The target is a DUF2384 domain-containing protein from Cytophagales: MTVRMVNERLGGYGVLKHAVNNSFDLALLAEKGIPKAAIQHLADSAGIDAREIIALLPVTPRNLLRYDETDLLSNVVSDHLIALADLFAVGTRVLGNEYFLDWLHREILALGNEKPIHYLRTHAGIDLVKTELGRMEHGIFA

The starting binder is an antibody Fv: VH: QVQLVQSGAEVKKPGASVKVSCKAFGYTFTRYGIHWVRQAPGQGLEWVGWISDNGVLANYAQKFQGRVTMTRDTSISTAYMELSRLRSDDTAVYYCARSIFGPRGLAIWGQGTMVTVSS VL: DIQMTQSPSSVSASVGDRVTIACRASESISNYLNWYQQRPGKAPQLLIYAASTLQSGVPSRFSGSGSGTDFTLTINSLQPEDFATYYCQQNQGFTFTFGGGTKLEIK

Predicted starting complex, target first:
């Protein structure tokens, strides 16, 4: 996990209002909650529609309409958003931004002939997709 | 306007290496990967490989594995293809190309670089 | 690597004719197929991507169809400028293999 890249994808200090220099800082952010504004920052940095990011979170879009941009998301939602930011950082590093976006929406044989984005609603699914990206990175360079 | 401009023609002996350059103009170089495609005289198009927009991943057609290396230098918006252990059947025009978006279609092509391998 | 087979290797036709060119993949590639036109002495030009989507600026007399393993390019009302070689290309996964090409001669 590249903590700097996760921090930047969530909007950095200007959005998070806390210094994020290590994994301990990310754990504390998940406990305190991340501002709703971080969702749009992740979407923008990934080049993905914010509605698509929201569909991956353990919260209803209706419930999110009650939040102002500075309101803190729940611990569960914040933790999942951090996990998505980490995955997107890994995918972009391995495949580049252009290819990673296309890859997320293509049926991948190694993932049961499903689109990687369909796995991203759970931590287990995120881990599955990260593992596949790791295999691609090491297998291609090995 | 969006444009890819390649280095000039090369003449090489068997066993040598060649490095072809492809300079990008008119778009954000770091947003797109670069493909390389060759065409031997009188023959069809043959995909050689691709390098990602950040240069971390490169993938090559099986027949070129171990002989080709693709790199990029973002400071001068230039991609490179180096082919080693040249043979006479490597004589071809080598094109660089960029996609519309993702690995979909190759919409932007360089002018081609003739590489001739002869003894 | 997925292999792409084009047929015919060449075709002669008259201006105004309807021409079809076939492309077959060695395994299913969904709709991840592109078509290119190459005029003599020129770099290829993208005509169609995603099996059936026309690239911007391509005349509507060109159309593509198919999915899975069997694809066609159709040129309706052939024009003199359509004298060229046509290539299909699959882009399933991270390999991008071309078909052998079809040379279209106007007669």

The site is a helical patch spanning T92 to D102, together with M136 and loop residues including R106 and F141. At the start, CDR-H2 lies along T92 to E98, CDR-H3 meets the acidic E98 and D102, and the light chain reaches Y99 and R106. Binder residues are marked VH or VL, unmarked residues are the target's, and numbering is sequential along each chain. All structures and binding effects are predictions and may be mistaken. Each variant is built on the template, the best design so far, and compared with it.

The first variant combines VH Y32→R with VL F96→K, and predicted binding is weaker. In the template, VH Y32 rests against E98 and VL F96 against Y99. Exchanging these rings for flexible, charged chains may remove useful packing, but the variant cannot be placed reliably on the target.

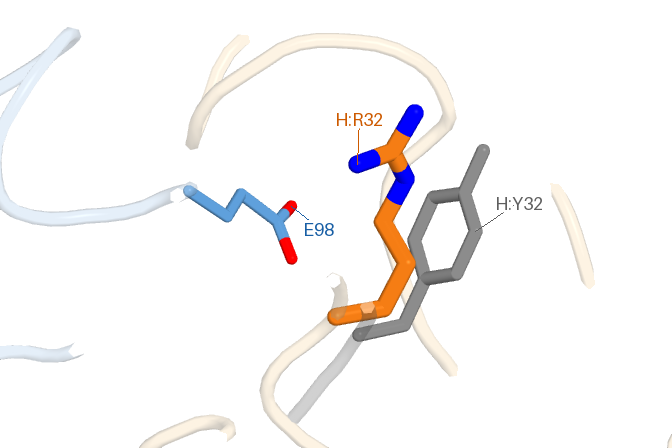
VH Y32→R near E98, with the old side chain in gray, the new one in orange and the target in blue. Only one of the repeated predictions is pictured each time, with dashes for its possible hydrogen bonds; the text counts only contacts that most of the models share.

With VH W50→I, VH S99→K and VL N91→A, computed binding goes down. VH W50 originally packs against Y99, VH S99 hydrogen-bonds to E98, and the VL N91 backbone bonds to R106. The new binding geometry is uncertain, so lost aromatic surface and crowding by lysine are only possible causes.

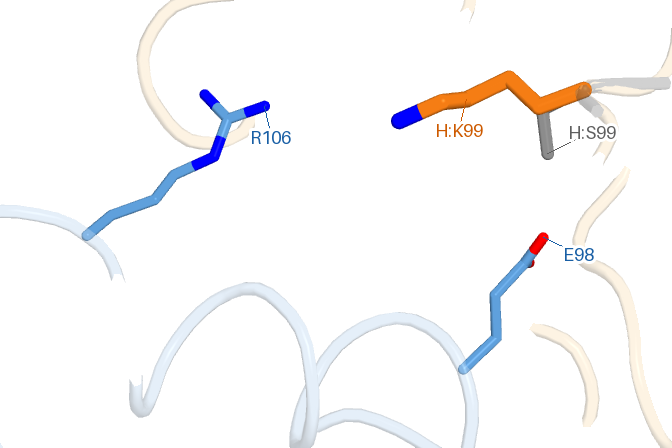
VH S99→K beside E98 and R106, with the variant laid onto the template's pose.

VH L57→N with VH P103→N is expected to enhance affinity. The leucine lies against V94, L95, I140 and F141, whereas VH N57 keeps F141 and hydrogen-bonds to the backbone of R93 and V94, which seems to suit a small amide. VH N103 retains proline's contact with Y99, gives up D102, and bonds through its backbone to E98 and R106. Unlike proline, it has a backbone NH to offer. Either mutation could account for the gain, and both enter the template.

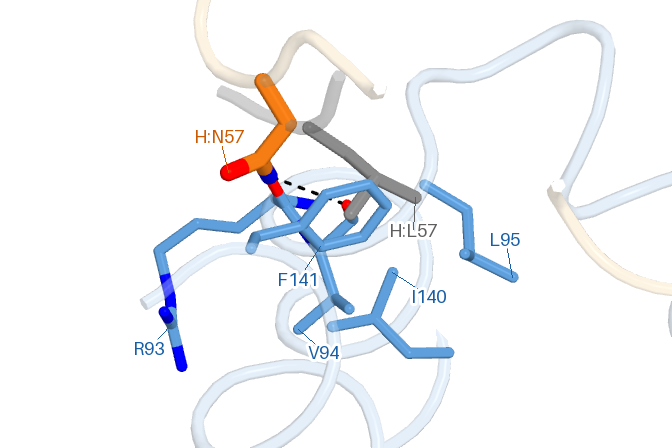
VH L57→N among R93, V94, L95, I140 and F141.

Next come VL N91→H and VL T95→R, and predicted binding is much stronger. The histidine preserves the backbone bond to R106 and adds hydrogen bonding through its side chain. VL R95 reaches F141, where the shorter threonine has no lasting contact, while VH W50 and VH N57 let go of that ring. A better hold on R106 is a plausible cause, though the mutations are not tested separately. The pair is carried forward.

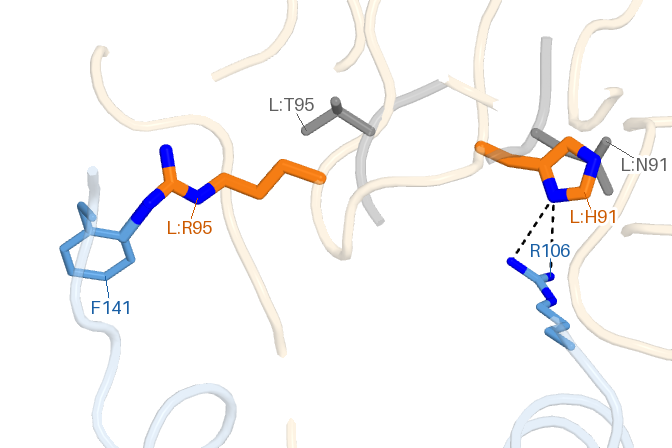
VL N91→H and VL T95→R with R106 and F141.

Pairing VH W50→M with VL F94→Y sends computed binding sharply down. Both original rings cover L95 and Y99, and VL F94 also meets M136. No dependable pose emerges, but methionine lacks tryptophan's broad face, and a tyrosine hydroxyl may be costly to bury in this hydrophobic patch.

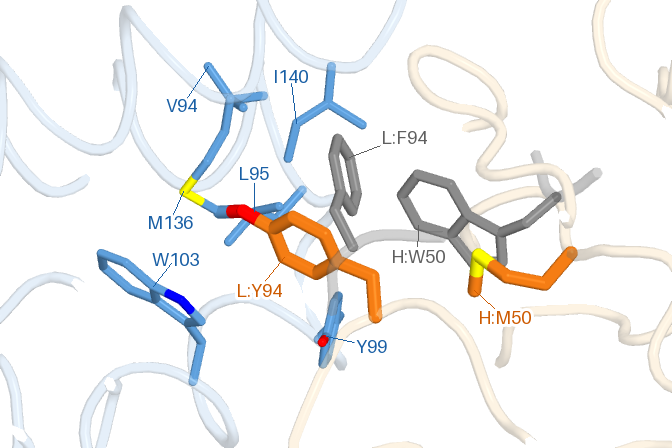
VL F94→Y and VH W50→M amid V94, L95, Y99, W103, M136 and I140.

VH S99→T and VL S30→N together are expected to reduce affinity. The serines only graze E98 and E107, respectively, while VH T99 hydrogen-bonds to E98 and VL N30 to N113. Among other shifts, however, the VH G102 backbone loses R106, and packing against V94 and E98 is lost. These costs may outweigh the new bonds.

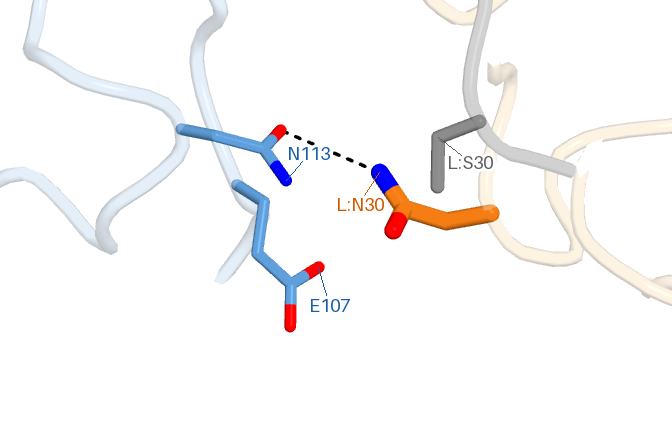
VL S30→N near E107 and N113.

For VH R104→F, VL S30→N and VL H91→D, predicted binding is much weaker. VL N30 again reaches N113, and VL D91 forms a salt bridge with R106. The phenylalanine sits against Y99, D102 and R106 but cannot replace arginine's salt bridge to D102, and the VH G102 backbone loses its bonds to E98 and R106. A loosened CDR-H3 is the likely cost.

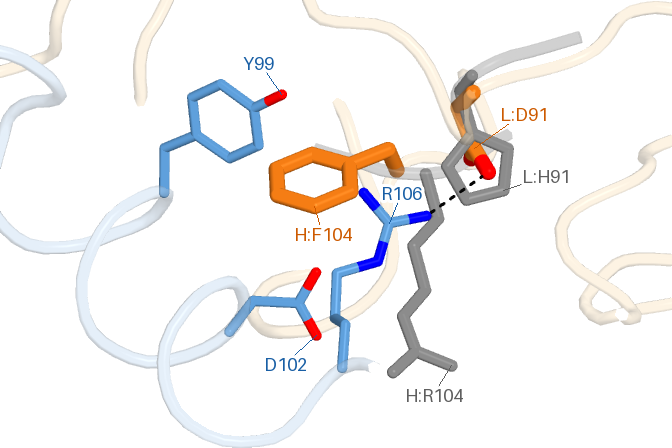
VH R104→F and VL H91→D with Y99, D102 and R106.

When VL S30→N and VL H91→D come with VH R31→K instead, computed binding goes up. The lysine, like the arginine before it, only brushes E98. VL N30 bonds to N113, and VL D91 turns histidine's side-chain hydrogen bond with R106 into a salt bridge, matching that residue's positive charge. The contrast with the previous variant points to VH R104→F as the harmful change there. All three mutations join the template.

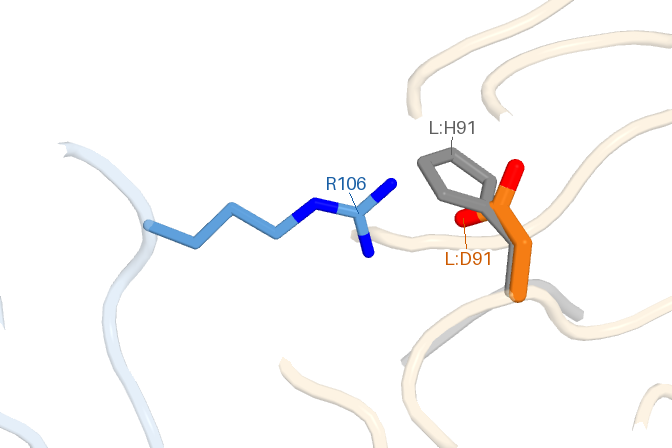
VL H91→D beside R106.

A variant carrying VH R104→V and VL G93→W is expected to reduce affinity greatly. Valine is short and uncharged, so it hardly reaches D102 or R106, and the bridge to D102 disappears. The tryptophan finds no stable partner, where glycine skims Y99. This again suggests that the arginine is valuable despite its closeness to the like-charged R106.

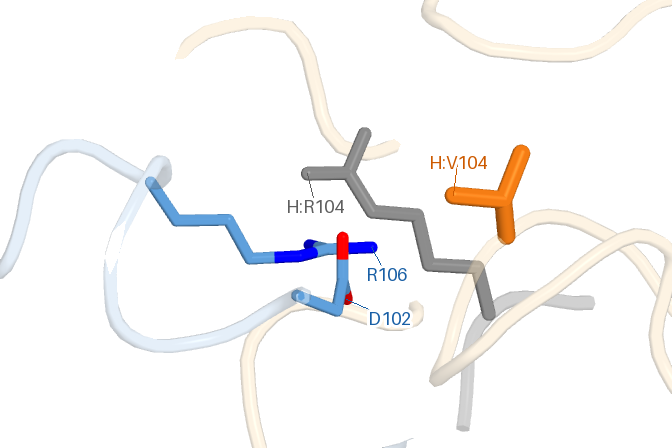
VH R104→V next to D102 and R106.

With VH S52→H and VH G102→V, predicted binding is far weaker. The histidine does more than the marginal serine, bonding to the L95 backbone and nestling against L95, Y99 and F141. The valine touches E98 and D102 but forfeits glycine's backbone bonds to E98 and R106. The loop may need a conformation that glycine adopts easily, although strain from the larger histidine cannot be excluded.

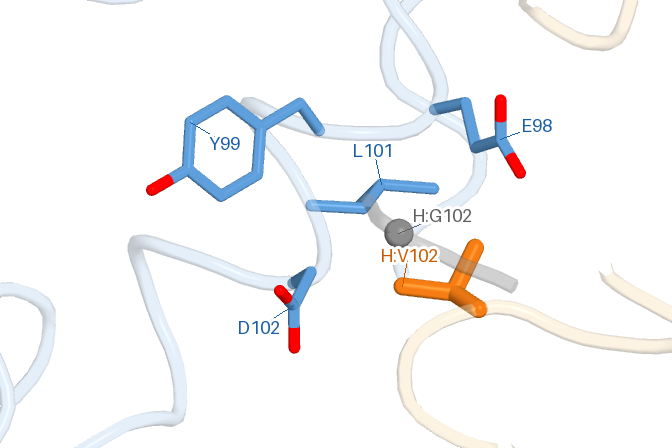
VH G102→V with E98, Y99, L101 and D102.

The combination of VH Y32→K, VH F101→I and VL D91→E takes computed binding down steeply. The lysine gains a salt bridge to E98, which tyrosine scarcely contacts, and the glutamate keeps the bridge to R106. However, isoleucine loses the ring's contact with D102, VH R104 stops packing there, and VH G102 releases R106. The added charge pair apparently cannot compensate for a disturbed CDR-H3.

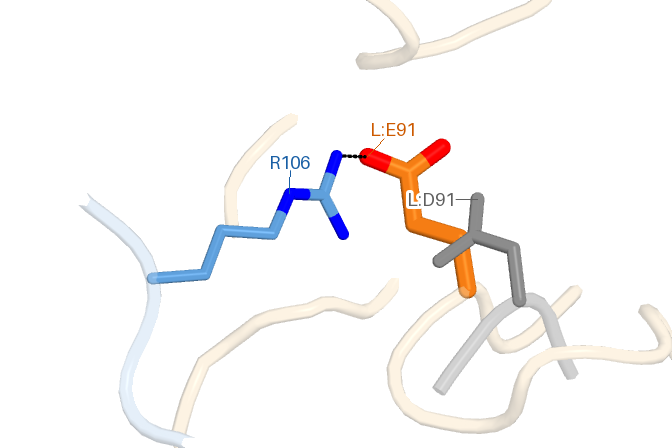
VL D91→E beside R106.

VH N57→V, VH G102→Y and VL G93→L are jointly expected to reduce affinity by a wide margin. In the template, VH N57 bonds to the V94 backbone, VH G102 bonds to E98 and R106, and VL G93 lies at the edge of Y99. The variant's placement is unresolved. Valine has no side-chain hydrogen bonding to offer, and bulky replacements for glycine may not fit.

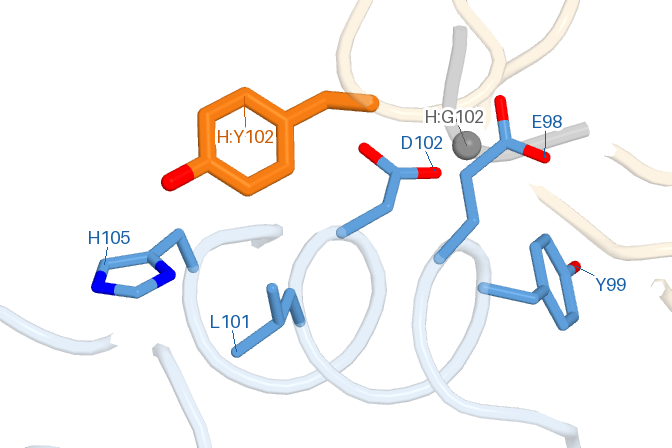
VH G102→Y among E98, Y99, L101, D102 and H105.

After VH Y32→W and VL Y32→H, predicted binding is much weaker. VL Y32 leans on R106 and hydrogen-bonds to both the backbone and side chain of E107. Histidine keeps only the R106 contact, probably because it lacks tyrosine's reach. Meanwhile VH W32 loses a faint contact with E98, and VH S99 loses its bond there, so either chain could be responsible.

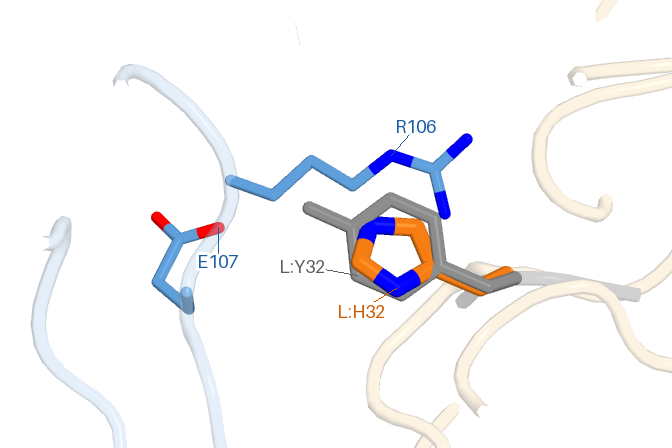
VL Y32→H with R106 and E107.

VH R104→F with the reversion VL R95→T brings computed binding far down. VL R95 has no persistent target contact in this template, whereas VH R104 bridges to D102. There is no trustworthy pose to inspect, but the result agrees with the other variants that remove VH R104.

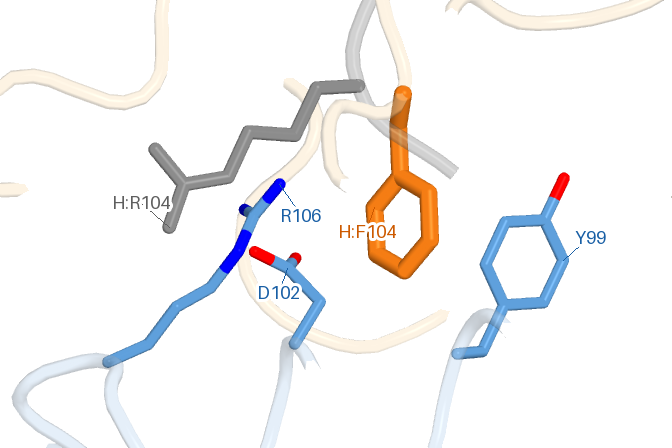
VH R104→F near Y99, D102 and R106.

With VH N103→Q, VH G105→A and VL N30→R, predicted binding is weaker. The longer glutamine loosens the contact with Y99, and VH position 105 has no steady partner either way. VL R30 trades the hydrogen bond to N113 for a salt bridge with E107, while CDR-H2 loses packing against V94, L95 and N97 and gains contacts elsewhere. These mixed changes single out no cause.

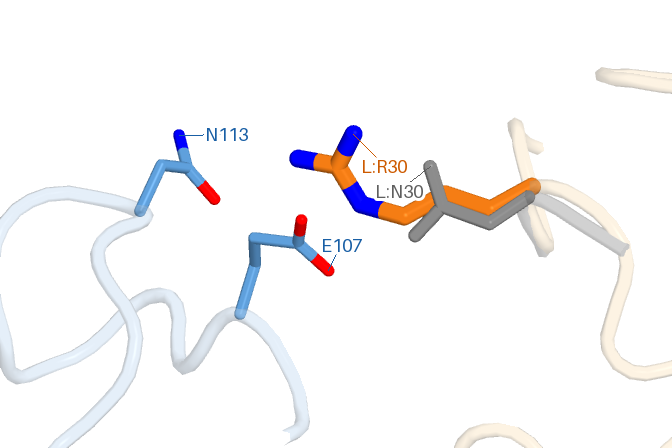
VL N30→R with E107 and N113, the old binder laid onto the new pose.

The best design carries VH R31→K, VH L57→N, VH P103→N, VL S30→N, VL N91→D and VL T95→R, and its predicted binding is much stronger than the starting binder's: VH: QVQLVQSGAEVKKPGASVKVSCKAFGYTFTKYGIHWVRQAPGQGLEWVGWISDNGVNANYAQKFQGRVTMTRDTSISTAYMELSRLRSDDTAVYYCARSIFGNRGLAIWGQGTMVTVSS VL: DIQMTQSPSSVSASVGDRVTIACRASESINNYLNWYQQRPGKAPQLLIYAASTLQSGVPSRFSGSGSGTDFTLTINSLQPEDFATYYCQQDQGFRFTFGGGTKLEIK

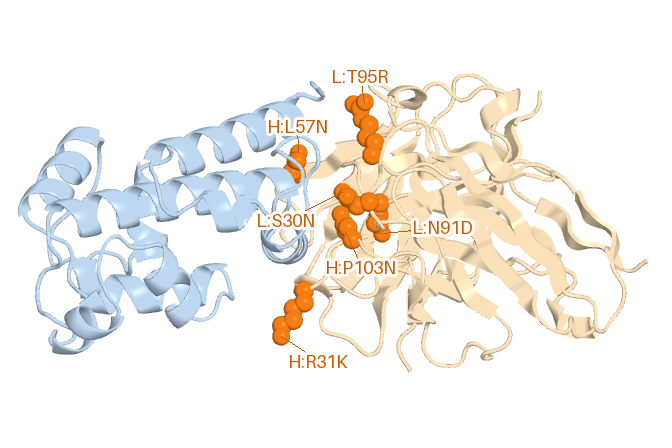
The whole final complex, with the target in pale blue, the binder in pale orange and side chains that differ from the start as orange spheres.

Against this target, the predictions favor complementary charges at D102 and R106, supplied by VH R104 and VL D91. Around them they favor a closely fitted CDR-H3, with the small VH S99 bonding to E98, the VH F101 ring on D102, the VH G102 backbone engaging E98 and R106, and VH N103 against Y99. The patch at L95 and Y99 appears to want the aromatic VH W50 and VL F94. The exposed backbone from T92 to E98 suits the short polar VH D53, VH N54 and VH N57, while VL Y32 and VL N30 supply hydrogen bonds to E107 and N113.

Because every variant changes several residues, these preferences are inferences. The predictions argue against a hydrophobic residue at VH 104, added bulk at VH 102, and the tested replacements for the interface rings. They also disfavor gaining a salt bridge or extra packing at the expense of the CDR-H3 backbone bonds.